# Side-chain substitutions in a minibinder designed against human Hikeshi

The N-terminal methionine of human Hikeshi, a nuclear import carrier for Hsp70, lay within the site examined here, among nonpolar side chains and acidic loops. The binder was a helical protein of 97 residues.

Target sequence: MFGCLVAGRLVQTAAQQVAEDKFVFDLPDYESINHVVVFMLGTIPFPEGMGGSVYFSYPDSNGMPVWQLLGFVTNGKPSAIFKISGLKSGEGSQHPFGAMNIVRTPSVAQIGISVELLDSMAQQTPVGNAAVSSVDSFTQFTQKMLDNFYNFASSFAVSQAQMTPSPSEMFIPANVVLKWYENFQRRLAQNPLFW

Starting binder sequence: SDRERLILLAKWAAILLRKALRLARQGNTEEAKELIEKAIKYLRIIEKLATTPEEEEIVEQAIEAAQEALQLLEQGKPDEVEEILQEAIELLEELIQ

The two are predicted to dock like this:
Amino acid sequence: MFGCLVAGRLVQTAAQQVAEDKFVFDLPDYESINHVVVFMLGTIPFPEGMGGSVYFSYPDSNGMPVWQLLGFVTNGKPSAIFKISGLKSGEGSQHPFGAMNIVRTPSVAQIGISVELLDSMAQQTPVGNAAVSSVDSFTQFTQKMLDNFYNFASSFAVSQAQMTPSPSEMFIPANVVLKWYENFQRRLAQNPLFW
Amino acid sequence: SDRERLILLAKWAAILLRKALRLARQGNTEEAKELIEKAIKYLRIIEKLATTPEEEEIVEQAIEAAQEALQLLEQGKPDEVEEILQEAIELLEELIQ
């Protein structure tokens, strides 16, 4: 249903379903995280008249979760980037995760997604400047992630003269990675939501 | 895969029925009916995707329960609607596993 991405980490696509309409991603070492991307997975959108309220939770000094409303994802805005770097000492928000008042490991935060009626969501107010422009910001973030991937993969490219043969090793020609990268960038520029 | 689509549709249908149950408890009968009708649309798609006799029987029972809930809402019997919607939700949870 949902995905969660932090720059420099593997994408999470297996949210923990903690209720029928509530989904959670764990964020270990959350103090090093500045932005989180939340997005819709799959080909089947929210039911008509529904959307997702996105929350950030971190443990207080007693290990009790403090929940804060970051913003929303909807069929009209199926992905969003949230700034969390300034939220780690803020006031709690009203939230629907009350049954999850479990003491947490001090270094682990959570992203919570609550599926709700759009009319109910319209009455909710996100904390501070957590939300960033969903489409333009997601496109810029995706570009930075693709650049990072290309630079990382290219650092492992070796010439044929430098290779030590091994039966268990596989090699990817650097041109294949570059072609994939250029194609992905072009498609993303034409339609930021093609993915 | 058809299995992945079936699970996703079943999850959406369960969410719709859960929200309908809450609306019915609040006396918002017409809104509850609208959500149940949307859930039935998803259940009929699931019926076409079902590949085992067990899946087919589960979805048929879920449709019947949802249709009975609509009738009970029209009759003003909210207590009986709650039990029937809970049954439909449990059937969908079984289908998702």

All structures and outcomes came from computational prediction, and none from an assay. Each trial made substitutions in the template, meaning the best binder up to that point.

## Trial 1: Lys11Tyr + Ala14Leu + Lys19Asn

All three substitutions lay in binder helix 1. The starting design had no reliable pose, so the original residues had no assignable contacts. The predicted effect was negative, and the template was kept. The variant could not be placed reliably either, which left the loss unexplained.

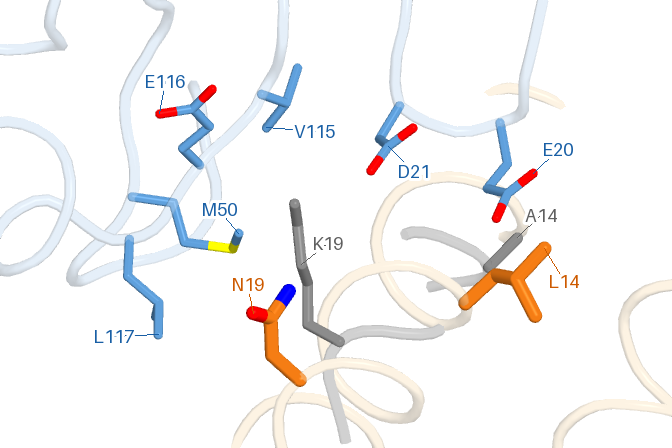
Lys19Asn and Ala14Leu with target residues including Asp21, Met50 and Leu117, with old side chains in gray, new ones in orange and the target's in blue. In every panel, a dashed line is a polar contact in that particular model; only those that persist from model to model count as bonds in the text.

## Trial 2: Ile15Met + Lys41Leu + Ile45Arg

Ile15 in helix 1 was replaced together with Lys41 and Ile45 in helix 2, again with no known contacts beforehand. Predicted affinity decreased, and the starting design remained the template. The pose was still too uncertain to suggest a cause.

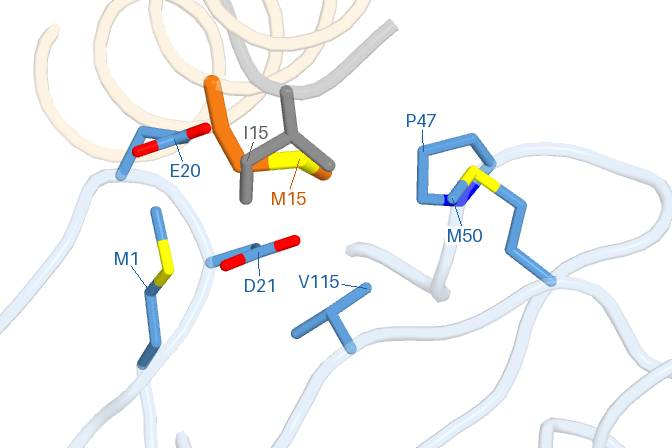
Ile15Met with target residues including Met1, Asp21, Met50 and Val115.

## Trial 3: Lys11Arg + Lys41Leu + Ile45Arg

The same helix 2 substitutions were paired with arginine in place of Lys11, whose contacts were likewise undefined. The result was a predicted gain, and this variant became the template.

A credible pose emerged, with binder Arg11 against target Met1. Binder Leu41 and Arg45 made no persistent target contact, so any contribution from them was probably indirect. No single substitution could be credited.

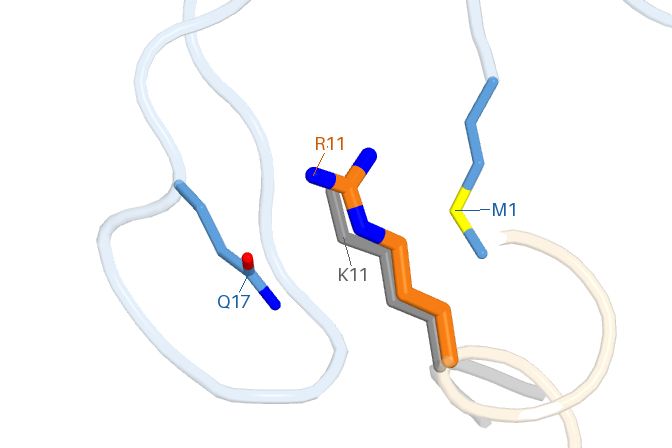
Lys11Arg with target Met1 and Gln17.

## Trial 4: Arg11Lys + Leu23Tyr

In helix 1 of the template, Arg11 rested on target Met1 and Leu23 grazed target Leu117. The variant slightly underperformed in silico and was set aside.

Lys11 and Tyr23 kept those same contacts. Binder Ile15 gained packing with target Met1 and Phe23, as did binder Arg18 with target Glu20, while binder Leu16 and Leu35 lost target Met50 and Leu117, respectively. These shifts may have nearly cancelled.

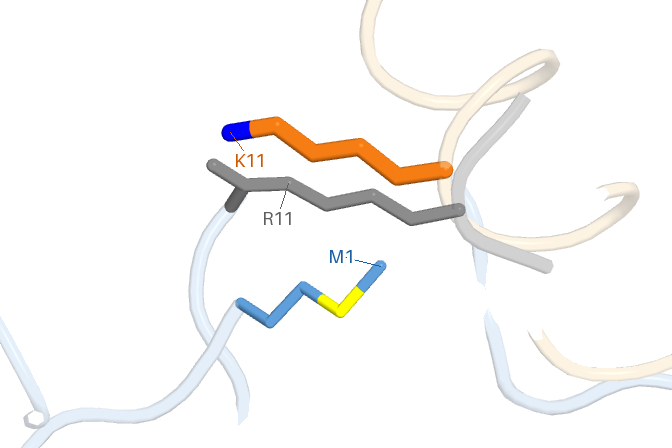
Arg11Lys with target Met1.

## Trial 5: Trp12Met

Trp12, in helix 1, lay against target Met1, Met40, Ile44, Pro45, Phe46, Pro47 and Val115, and hydrogen-bonded to the backbone of Ile44 and Pro45. Its replacement with methionine caused a large predicted loss, so tryptophan stayed.

The binder no longer had a dependable pose. A flexible methionine presumably could neither cover this nonpolar surface as the broad indole ring did nor replace its hydrogen-bond donor.

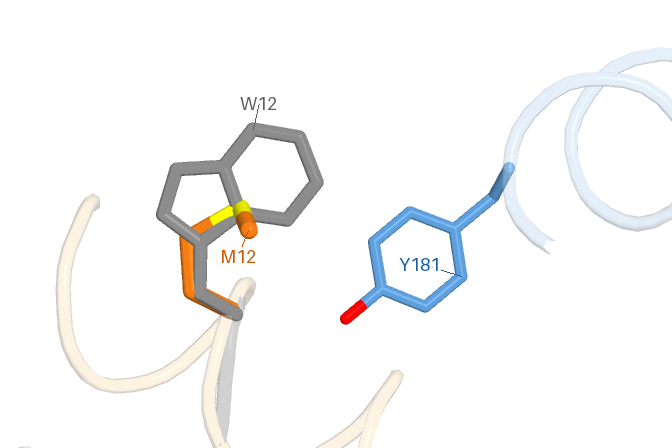
Trp12Met, with the old binder superimposed on the new pose and target Tyr181 drawn.

## Trial 6: Arg11Lys + Lys19Phe

Binder Arg11 contacted target Met1. Binder Lys19 lay against target Asp21 and Met50, with a salt bridge to Asp21 and a hydrogen bond to the target backbone at Val115. With both replaced, predicted affinity increased greatly, giving a new template.

Phe19 gave up the polar bonds but spread across target Asp21, Met50, Glu116 and Leu117. Lys11 kept target Met1 and hydrogen-bonded to target Gln17, and binder Ile15 reached target Met50. Because Arg11Lys had brought no evident benefit in trial 4, aromatic packing was the likelier cause, although it was not isolated.

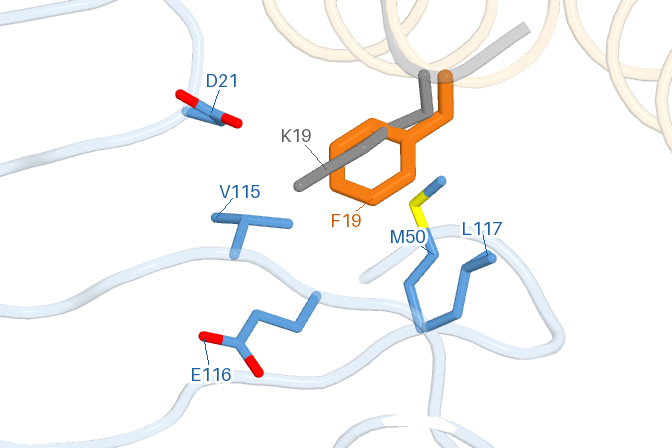
Lys19Phe with target Asp21, Met50, Val115, Glu116 and Leu117.

## Trial 7: Phe19Lys + Arg45Leu

Binder Phe19 covered target Asp21, Met50, Glu116 and Leu117, whereas Arg45 in helix 2 only brushed target Ile44. By the model, the variant was far less likely to bind, and it was discarded.

No trustworthy pose remained. Removal of the ring probably mattered, but its effect could not be separated from that of Arg45Leu.

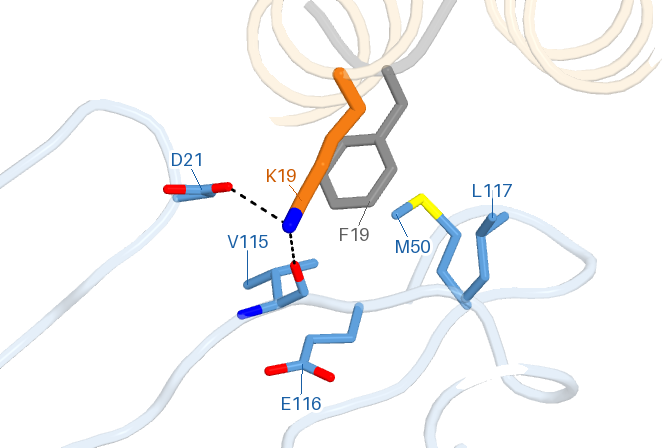
Phe19Lys with target Asp21, Met50, Val115, Glu116 and Leu117.

## Trial 8: Phe19Lys + Glu31Lys + Glu34Arg

Lysine replaced the ring lying on target Met50 and Leu117, and two helix 2 glutamates without lasting target contacts were reversed in charge. The predicted effect was negative, leaving the template unchanged.

Lys19 formed salt bridges with target Asp21 and Glu116 but did not pack against target Leu117. Lys31 paired with target Asp119, and Arg34 found no stable partner. The new ion pairs apparently did not make up for the aromatic packing.

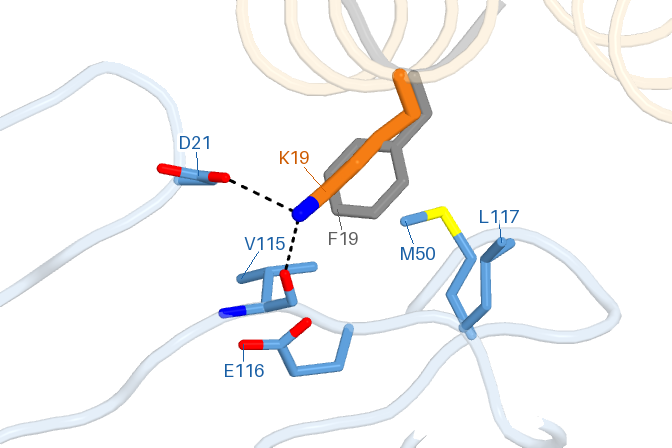
Phe19Lys with target residues including Asp21, Met50 and Glu116.

## Trial 9: Leu8Phe + Phe19Lys

Leu8, early in helix 1, contacted target Met1 and Ile44, while Phe19 occupied the patch around target Met50. Changing both produced a large predicted loss, and neither substitution was kept.

The binder's placement became uncertain. A bulkier residue at position 8 may have crowded the interface and compounded the removal of Phe19, but no contacts were available to confirm this.

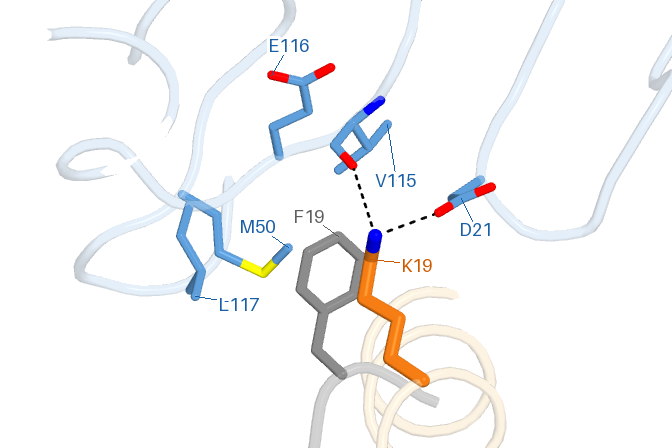
Phe19Lys with target residues including Met50, Val115 and Leu117.

## Trial 10: Leu8Ile + Glu31Arg

Binder Leu8, which rested on target Met1 and Ile44, became its isomer, and Glu31, which had no regular target partner, became arginine. The variant outperformed the template in silico and replaced it.

Ile8 kept the same partners, and Arg31 formed a salt bridge with target Asp119. Binder Arg5 gained packing against target Ile44, while binder Trp12 lost its packing and hydrogen bond there. Charge complementarity was a plausible reason for the gain, though Ile8 may also have contributed.

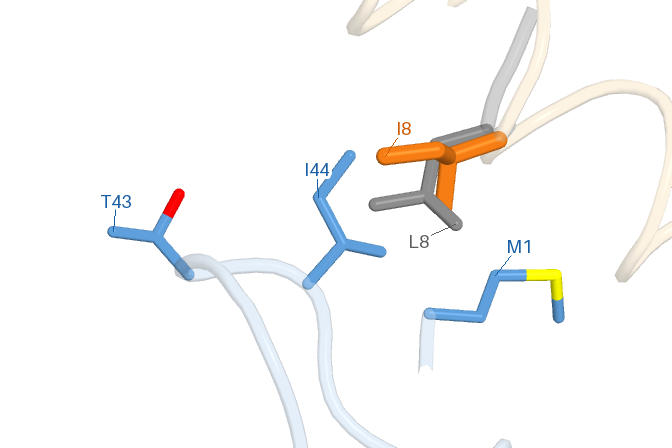
Leu8Ile with target Met1, Thr43 and Ile44.

## Trial 11: Tyr42Leu

Tyr42, in helix 2, lay against target Pro47. With leucine in its place, predicted affinity decreased, and tyrosine was retained.

Leu42 scarcely reached the proline, and new packing of binder Leu35 on target Leu117 and binder Lys38 on target Glu48 did not compensate. Aromatic rings stack well on proline, which probably explained the preference.

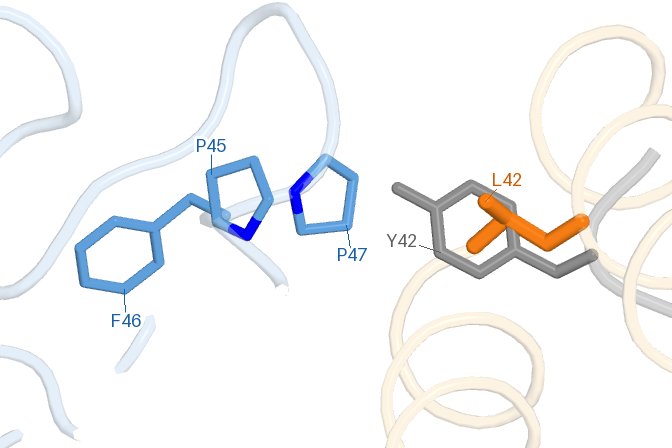
Tyr42Leu with target Pro45, Phe46 and Pro47.

## Trial 12: Phe19Lys + Lys38Met

Binder Phe19 sat over target Met50 and Leu117, and Lys38 in helix 2 hydrogen-bonded to the backbone of target Glu48. The model rated the variant less likely to bind, so the template stood.

Met38 packed against target Pro47 and Glu48 without the hydrogen bond, and Lys19 paired with target Asp21. Salt bridges from binder Arg22 to target Asp21 and from binder Arg31 to target Asp119 disappeared. Both the missing ring and these polar losses could have contributed.

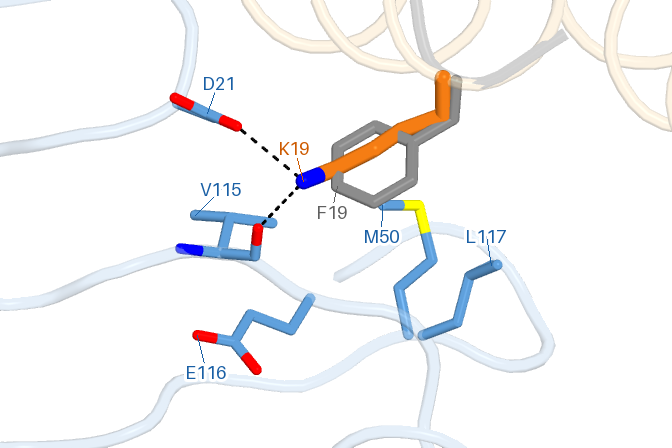
Phe19Lys with target residues including Asp21, Met50 and Val115.

## Trial 13: Phe19Lys + Glu34Tyr + Ile96Tyr

Removal of Phe19 from the target's Met50 patch was combined with tyrosines at Glu34 in helix 2 and Ile96 in helix 4, neither of which consistently touched the target. A predicted loss followed, and nothing was carried forward.

Tyr34 only skimmed target Glu48, as Tyr96 did target Gln17 and Glu20. Lys19 paired with target Asp21 and Glu116, while binder Arg22 lost its salt bridge. Binder Lys38 traded its backbone hydrogen bond for a salt bridge with target Glu48. Peripheral rings seemed a poor replacement for a well-packed one.

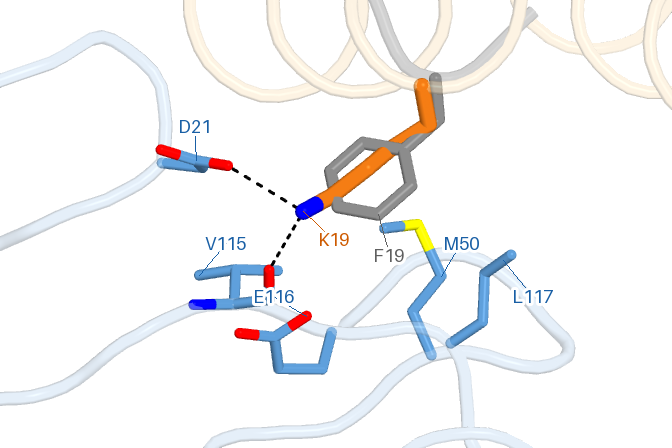
Phe19Lys with target residues including Asp21, Glu116 and Leu117.

## Trial 14: Phe19Lys + Asn28Arg

Phe19, packed against target Met50 and Leu117, was replaced along with Asn28, a binder loop residue with no stable target contact. This variant underperformed in silico and was not adopted.

Arg28 made only glancing contact with target Asp119. Lys19 again paired with target Asp21 and Glu116, and binder Arg22 again lost Asp21. This suggested that the lysine, besides packing less well, competed for an existing partner.

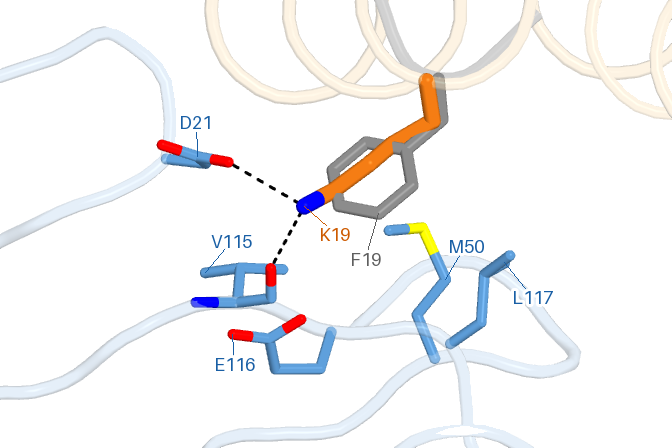
Phe19Lys with target residues including Asp21, Met50 and Glu116.

## The final design and what the predictions favored

The best design came from trial 10. It carried Leu8Ile + Lys19Phe + Glu31Arg + Lys41Leu + Ile45Arg and represented a large predicted gain over the start, with a confidently modelled interface.

Final binder sequence: SDRERLIILAKWAAILLRFALRLARQGNTERAKELIEKAILYLRRIEKLATTPEEEEIVEQAIEAAQEALQLLEQGKPDEVEEILQEAIELLEELIQ

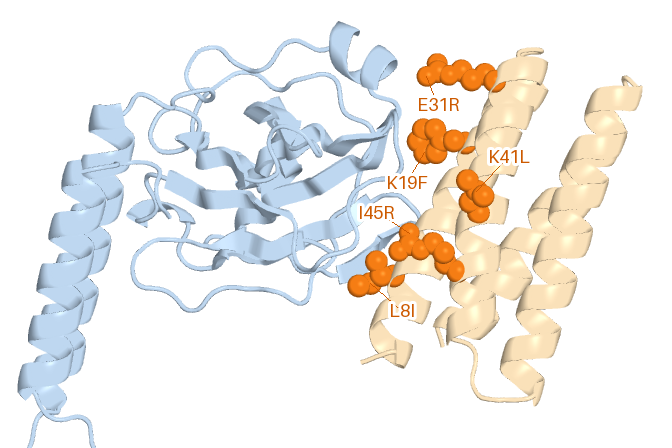
The final complex, with the target in pale blue, the binder in pale orange and side chains that differ from the start as orange spheres.

The predictions favored an interface carried by binder aromatics: Trp12 on target Met1 and the Pro45 to Pro47 loop, Phe19 on target Met50 and Leu117, and Tyr42 on target Pro47. Single substitutions supported Trp12 and Tyr42. Phe19 was never changed alone, but every return to lysine accompanied a predicted loss. The binder's aliphatic Ile8, Leu9, Ile15 and Leu16 completed the nonpolar face.

Around that face, the favored design placed basic side chains. Binder Arg18, Arg22 and Arg31 paired with target Glu20, Asp21 and Asp119, respectively, while binder Lys11 and Lys38 hydrogen-bonded to target Gln17 and the Glu48 backbone. The predictions argued against replacing the aromatic rings with flexible or aliphatic side chains, trading packing at position 19 for salt bridges, and relying on peripheral additions to offset that trade.